# Nanobody against a Micrococcales acyltransferase: interface notes

Target, an acyltransferase from Micrococcales (possibly one domain of it): MEHRAPVFQNEGTIHFGDRAEFSGAEARSFIRAIGGAVIEVGNRSYMNSGVTLTAVERIVIGDDVKLGSFVAISDYGSHELFAGSGIVRAPVVIGNNVWIGRGSFVMPGVTIGDNSVIGAGSVVTKDIPANSVAFGSPARVTKTLPETSAPRR

Starting design, a nanobody (VHH) of 124 residues: QVQLVESGGGSVQAGGSLRLSCAASGSSIRLFAMAWFRQAPGKGREGVAVISDKTYYADAVKGRFTISQDNAKNTLYLQMNSLKPEDTAMYYCAAGARTGLVSLLFPPETYKYWGQGTQVTVSS

Modelled complex:
């Protein structure tokens, strides 16, 4: 199996905590901090193949996060997504113990609370509360999880 | 989504001390810039102290106030010493995007989540 290392474009700060891991088995991930931007990924967090993190300001990802293959997170949009929204440029925060399903997209300015799960193929346009399951395009909360859930393995 | 609840406000004579607390839930405060703001009657909200990549203070409170946080308890604090009547205000806990750009840390527009506030009254 051919190993494909992530591509880094670092014009700012990219930091990974202890035991953060990547897979490139299906495709290379792209991690881009543009124009002095900051990307932080916490301890024991995992990024599967083909993940894209693009920051022009800041993306902060907590501990024990799992990003499925081809998840894309951006803190900047060059185009208005909804009538009246304007061009969106806003930092993204992903809490601890969050799982984001394969092929999901997280829009600028979103905060996903701790312990939440985003179903595969979702488009997250609004904040997701802690301890929630959300999916869809746009993602909607469909279920609440127990507050004391252990990190998912 | 982050919920913030302040406590510890009250009345004190000038020269006294108070310690404010802000309990957070929904996300870990270490992932955010955390700040205290205050609003005196008839005035706008003004930034008092911020923890982001570093700790910052408004000039009016330097040397008298200390911001700190306990990540294990998910709680932000403001130790307020040598209080003056001019410190009388409603104090708010706020959370927003972490940044190294100091010019973005004190405007209230940077902060997405706010508590309901706790009153501090300093009498002469």
């Amino acid at each position: 199996m051919e190993h494909r290392a992530p591509v880094f474009q670092n014009e700012g700060t990219i930091h990974f905590g202890d035991r953060a891991e990547f897979s490139g088995a299906e495709a290379r991930s792209f991690i881009r901090a543009i124009g002095g931007a900051v990307i932080e990924v916490g301890n024991r967090s995992y990024m599967n193949s083909g993940v894209t993190l693009t920051a022009v300001e800041r993306i902060v990802i907590g501990d024990d996060v799992k990003l499925g293959s081809f998840v894309a997170i951006s803190d900047y949009g060059s185009h208005e997504l909804f009538a009246g929204s304007g061009i969106v440029r806003a930092p993204v925060v992903i809490g601890n113990n969050v799982w984001i399903g394969r092929g999901s997209f997280v829009m600028p300015g979103v905060t996903i609370g701790d312990n939440s799960v985003i179903g595969a193929g979702s488009v997250v346009t609004k904040d997701i509360p802690a301890n929630s399951v959300a999916f869809g395009s746009p993602a909607r909360v469909t279920k609440t999880l127990p507050e004391t859930s252990a990190p998912r393995r | 989504q982050v919920q913030l609840v302040e406590s510890g406000g009250g009345s004190v004579q000038a020269g006294g001390s108070l310690r404010l607390s802000c309990a957070a839930s929904g996300s870990s405060i270490r992932l955010f810039a955390m700040a205290w703001f205050r609003q005196a009657p008839g005035k706008g909200r003004e930034g008092v102290a911020v923890i982001s990549d570093k700790t910052y203070y408004a000039d009016a409170v330097k040397g008298r106030f200390t911001i700190s946080q306990d990540n294990a308890k998910n709680t932000l604090y403001l130790q307020m010493n040598s209080l003056k009547p001019e410190d009388t205000a409603m104090y708010y806990c706020a959370a927003g995007a972490r940044t190294g750009l100091v010019s973005l840390l004190f405007p209230p527009e940077t902060y997405k989540y706010w508590g309901q506030g706790t009153q501090v009254t300093v009498s002469s």

Residues are numbered sequentially along each chain as shown, not by an antibody scheme.

## The site

Structures and outcomes here are computed, not measured: they are what a structure prediction model expects, and real binding may differ.

The nanobody sits on a patch of target strands and loops that mixes small hydrophobic residues (Val60, Val93, Gly62, Gly95) with charged ones (Glu40, Arg58, Asp63, Asp114, Asp127).

In the starting model, binder CDR1 covers much of this patch. Gly26 pairs backbone to backbone with target Asp114, Ser28 hydrogen-bonds to Asn96, Arg30 forms a salt bridge with Asp63, Leu31 rests on Val60, Gly62, Val93 and Gly95, and Phe32 lies against Val93. In CDR2, Asp53 forms a salt bridge with target Arg58, though it also sits near Glu40, which has the same charge.

In CDR3, Arg98 reaches target Glu40 and Arg58, Ala97 touches Pro91, and Lys112 and Tyr113 both engage Asp127. Lys112 also bonds to the backbone of Gly109. Framework residue Gln1 adds a contact with Pro129.

## The CDR1 tip and Arg98 of CDR3

The first candidate carries two edits, tyrosine in place of Arg30 and tyrosine in place of Leu104. Put simply, the pair is predicted to make this binder stick to the target much less tightly, so the starting design remains the current lead. Arg30 holds target Asp63 through a salt bridge, while Leu104 has no steady contact. The model cannot place the variant reliably. Tyrosine has no positive charge to offer Asp63, which may matter here, but the two edits are not separated.

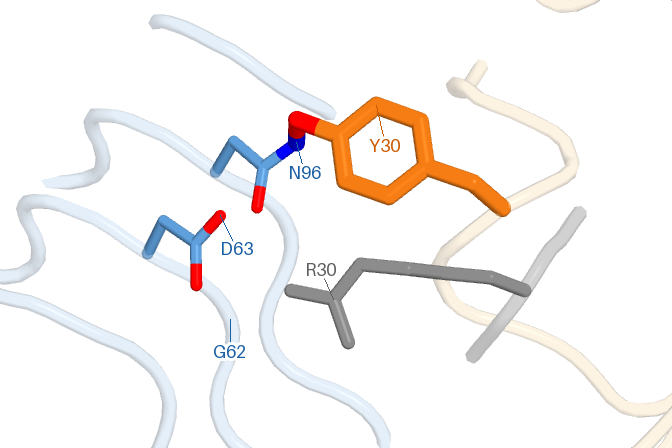
Tyrosine in place of Arg30, with the old side chain in gray, the new one in orange and target residues Gly62, Asp63 and Asn96 in blue. These views use one predicted model apiece and draw its polar contacts as dashes; the discussion ignores those that don't recur across predictions.

Note on histidine in place of Arg98: predicted binding goes down by a wide margin, and the lead is unchanged. Arg98 forms a salt bridge with target Glu40, lies along Arg58 despite the like charge, and bonds to Arg58 through its own backbone. The histidine variant has no dependable modelled position. Histidine is often uncharged, so a weaker attraction to Glu40 is a likely factor.

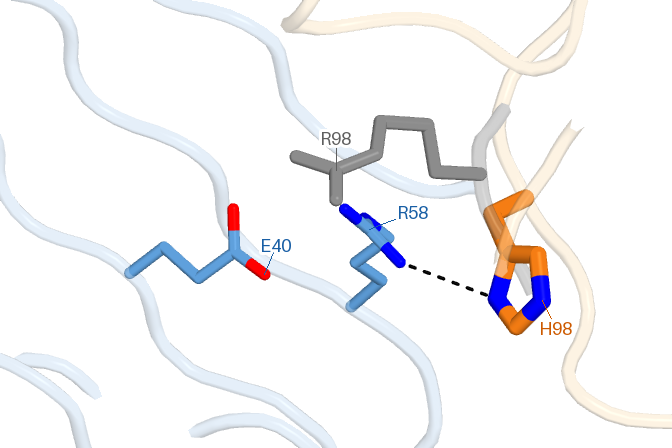
Histidine in place of Arg98, shown with target residues Glu40 and Arg58.

Looked at phenylalanine in place of Arg98 today. Predicted call: strongly reduces binding, so the edit is not kept. The same arginine contacts with target Glu40 and Arg58 are at stake, and again no trustworthy placement emerges. Phenylalanine is bulky but uncharged, so it probably cannot replace the attraction to Glu40.

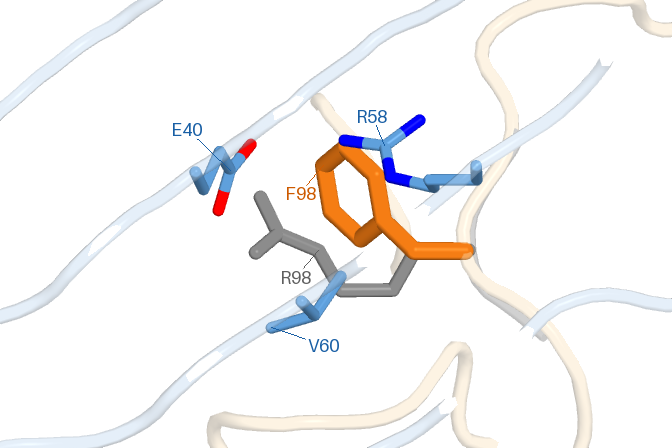
Phenylalanine in place of Arg98, laid onto the earlier design's pose, with target residues Glu40, Arg58 and Val60.

Glycine in place of Ser28, within the binding region of the binder, is predicted to disfavor binding to the target, and the current lead stays. Ser28 hydrogen-bonds to target Asn96 in the lead. Glycine has no side chain with which to make a polar contact, which may explain the loss, although the variant's own pose is too uncertain to confirm it.

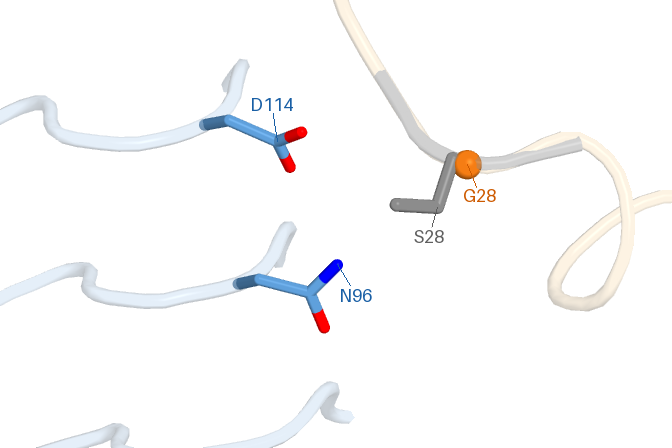
Glycine in place of Ser28, shown near target residues Asn96 and Asp114.

Taken alone, the variant with tyrosine in place of Phe32 may well bind the target less tightly than the running best, by the model's estimate, and it is set aside. Phe32 lies against target Val93. Tyrosine keeps the aromatic ring but adds a polar hydroxyl, perhaps a poor match for a hydrophobic neighbor. The model does not settle on where the new side chain goes.

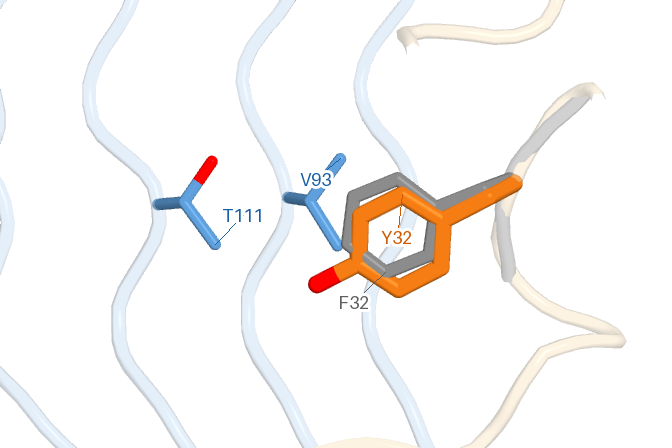
Tyrosine in place of Phe32, shown with target residues Val93 and Thr111.

Model says glutamine in place of Arg98 greatly weakens the predicted interface with the target, and the lead holds. Glutamine is polar and fairly long, but neutral. That suggests polarity alone does not make up for the missing charge opposite target Glu40, though this variant also lacks a reliable pose.

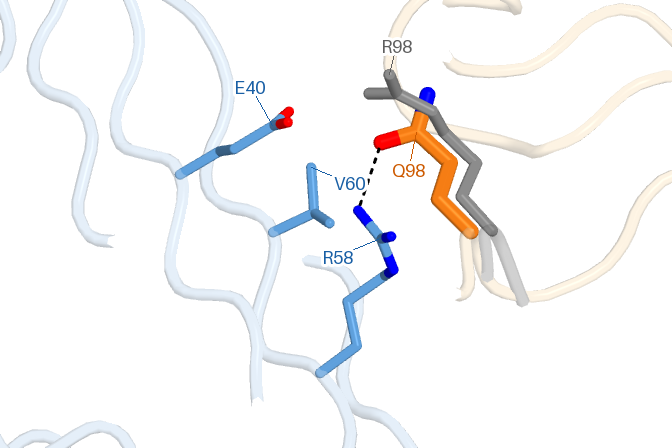
Glutamine in place of Arg98, shown with target residues Glu40, Arg58 and Val60.

Put simply, tyrosine in place of Leu31 is predicted to make this binder stick to the target much less tightly, and the edit is dropped. Leu31 rests on target Val60, Gly62, Val93 and Gly95. Tyrosine is larger and carries a hydroxyl, so it may not suit the space that leucine fills. The variant's contacts cannot be read with confidence.

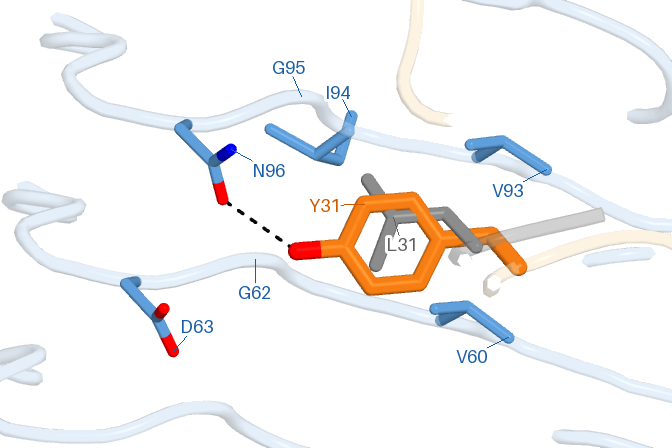
Tyrosine in place of Leu31, shown with target residues Val60, Gly62, Asp63, Val93, Ile94, Gly95 and Asn96.

Note on aspartate in place of Arg98: predicted binding goes down sharply, and the starting design is still the lead. The edit reverses the charge. Aspartate could in principle attract target Arg58, but it would repel Glu40, and the second effect may dominate. No firm pose is available to check this.

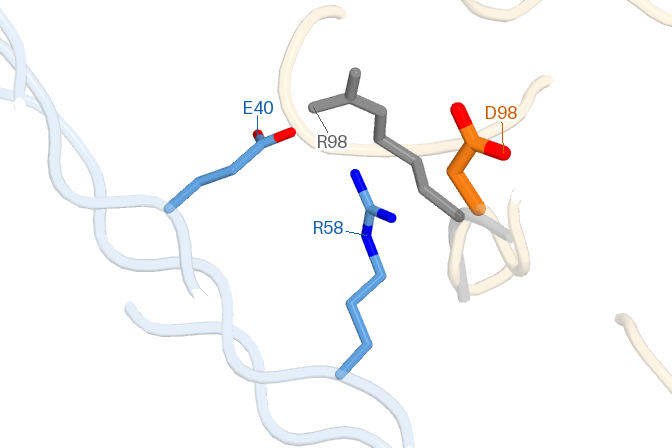
Aspartate in place of Arg98, shown with target residues Glu40 and Arg58.

## The start of CDR1 and the end of CDR3

Looked at histidine in place of Ser27 today. Predicted call: strongly enhances binding, so this candidate becomes the current lead. Ser27 makes only marginal contact with target Gly95 and Asp114, and His27 keeps just a slight touch on Asp114. The visible gains are nearby: Ser28 now hydrogen-bonds to Asp114, and Lys112 to Thr111. Histidine can carry some positive charge, which might favor a spot near Asp114, but the direct contacts do not account for so large a gain.

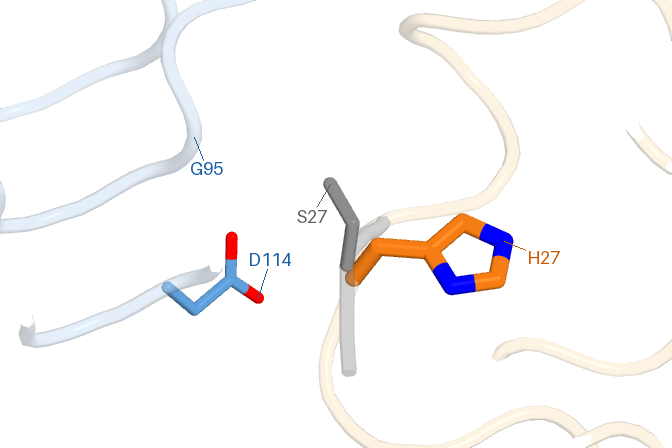
Histidine in place of Ser27, shown with target residues Gly95 and Asp114.

Glycine in place of Arg30 together with glutamine in place of Leu31, within the binding region of the binder, is predicted to disfavor binding to the target strongly. The histidine lead stays. The pair puts at risk both the salt bridge to target Asp63 and the hydrophobic contact with Val60, Gly62, Val93 and Gly95. Neither replacement offers the same chemistry, but the share of each edit is unknown and the pose is unreliable.

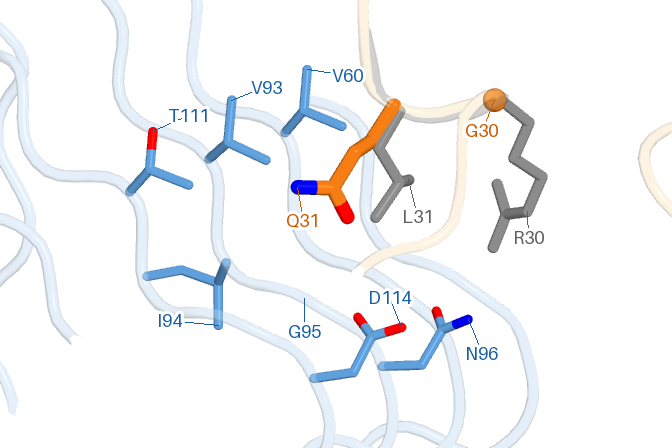
Glycine in place of Arg30 and glutamine in place of Leu31, laid onto the earlier design's pose, with target residues Val60, Val93, Ile94, Gly95, Asn96, Thr111 and Asp114.

Taken alone, the variant with phenylalanine in place of Tyr113 may well bind the target more tightly than the running best, the model predicts, and it takes over as the current lead. Tyr113 hydrogen-bonds to target Asp127. Phe113 gives that up and lies against Thr111 instead, while neighboring Lys112 gains packing against Asp127. Losing the hydroxyl may cost little because Lys112 still covers Asp127 with its charge.

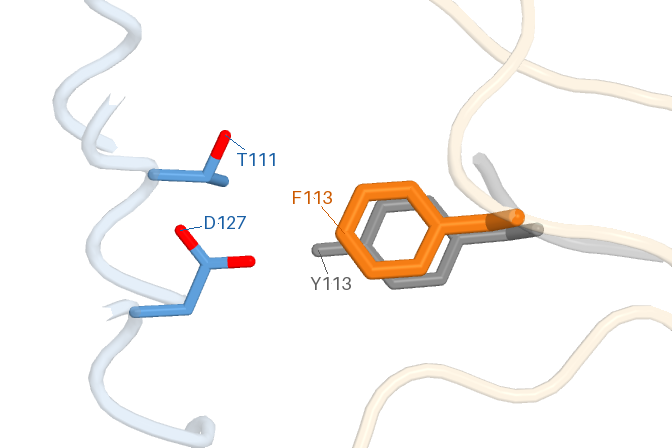
Phenylalanine in place of Tyr113, shown with target residues Thr111 and Asp127.

## Arg98, Gly26 and the middle of CDR3

Model says aspartate in place of Arg98 plus tyrosine in place of Leu104 greatly weakens the predicted interface with the target, and the lead is unchanged. Leu104 now packs against target Arg89, so both edits touch working contacts. Reversed charge near Glu40 is again a plausible cause, but the pair does not show what the tyrosine contributes, and the model offers no clear pose.

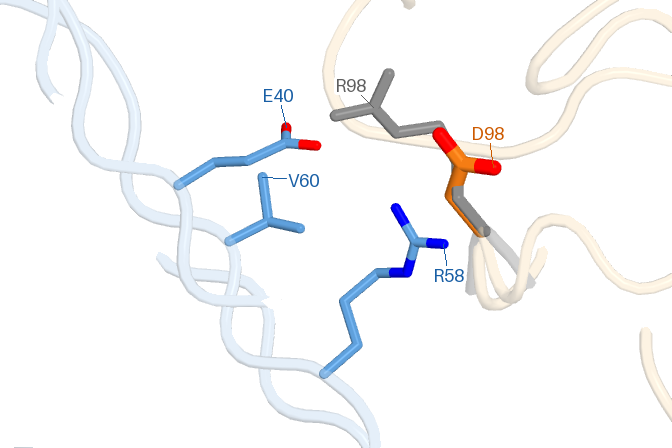
Aspartate in place of Arg98, laid onto the earlier design's pose, with target residues Glu40, Arg58 and Val60.

The next candidate has phenylalanine in place of Gly26 and aspartate in place of Gly100. Put simply, the pair is predicted to make this binder stick to the target much less tightly, and it is not carried forward. Gly26 bonds to target Asp114 backbone to backbone, while Gly100 only grazes Arg58. A large side chain at position 26 may disturb that close approach. The blame cannot be divided between the edits, and the pose is unsettled.

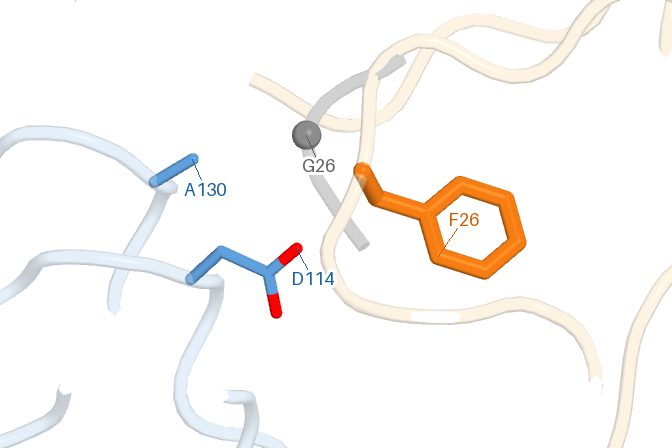
Phenylalanine in place of Gly26, laid onto the earlier design's pose, with target residues Asp114 and Ala130.

Note on aspartate in place of Arg98, now tried by itself on the newer lead: predicted binding goes down by a large margin, and the lead stays. The improved surroundings do not rescue the edit. The likely reason is the same as before, a negative charge facing target Glu40, though this pose is also unresolved.

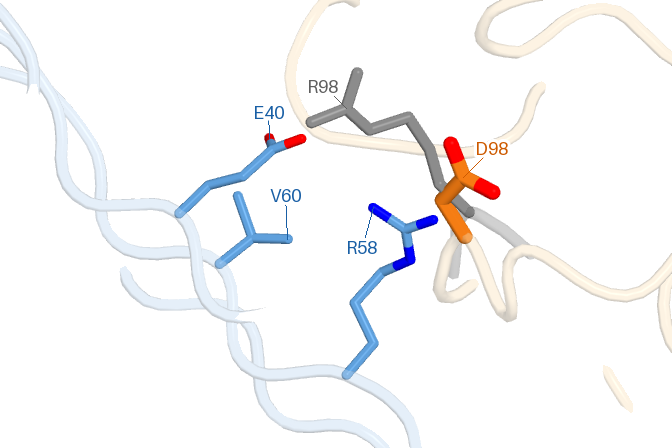
Aspartate in place of Arg98 on the newer lead, shown with target residues Glu40, Arg58 and Val60.

Looked at serine in place of Thr99 together with aspartate in place of Leu101 today. Predicted call: enhances binding, so the pair enters the current lead. The contacts do not explain why. Thr99 lightly touches target Glu57 and Arg58, and Ser99 keeps only the touch on Arg58. Position 101 has no steady contact before or after, and Lys112 loses its packing against Asp127. Which edit helps remains open.

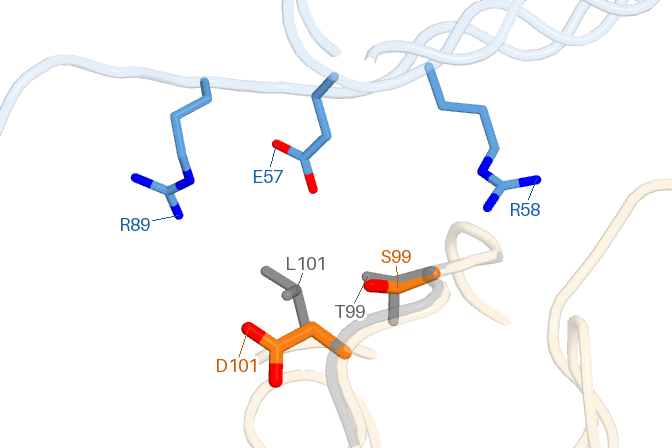
Serine in place of Thr99 and aspartate in place of Leu101, shown with target residues Glu57, Arg58 and Arg89.

Valine in place of Gly26 with glycine in place of Ser99, within the binding region of the binder, is predicted to disfavor binding to the target strongly, and the lead is kept. The backbone bond from position 26 to target Asp114 disappears, leaving a faint touch, and Ser28 loses its hydrogen bond to Asp114 too. Position 99 still only brushes Arg58. Valine's added bulk may be what disturbs this corner, but the edits came together.

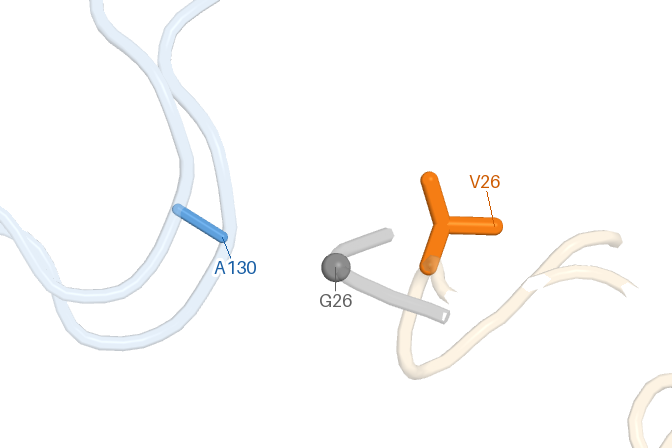
Valine in place of Gly26, shown with target residue Ala130.

## The final design

The overall best is the lead carrying His27, Ser99, Asp101 and Phe113, predicted to bind far better than the start.

Final design: QVQLVESGGGSVQAGGSLRLSCAASGHSIRLFAMAWFRQAPGKGREGVAVISDKTYYADAVKGRFTISQDNAKNTLYLQMNSLKPEDTAMYYCAAGARSGDVSLLFPPETYKFWGQGTQVTVSS

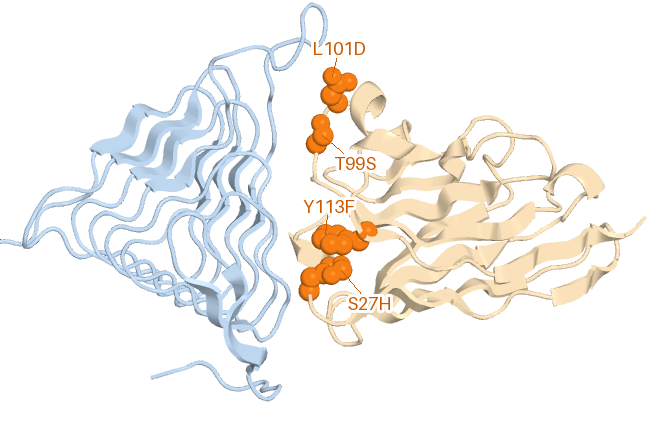
The whole final complex, with the target in pale blue, the binder in pale orange and the side chains that differ from the start as orange spheres.

## What this target wants from a binder

The predictions favor keeping arginine at position 98. Histidine, phenylalanine, glutamine and aspartate all fare much worse there, which fits a need for positive charge near target Glu40. That reading is tentative, because the final model keeps Arg98 against Arg58 but no longer shows the Glu40 salt bridge.

In CDR1, they favor leucine at 31 and phenylalanine at 32 against the hydrophobic patch around Val60 and Val93, and a serine at 28 that can hydrogen-bond to Asn96 and Asp114. Extra hydroxyls at 31 and 32 are best avoided. Histidine at 27 is strongly favored, for reasons the contacts only partly show. Arg30, opposite Asp63, and Gly26, beside Asp114, look worth keeping, but their replacements were only tested alongside other edits.

At the end of CDR3, the predictions favor phenylalanine at 113 against Thr111, next to a lysine at 112 that holds Asp127; that lysine was never varied. Serine at 99 and aspartate at 101 are favored as a pair, with no clear contact to credit.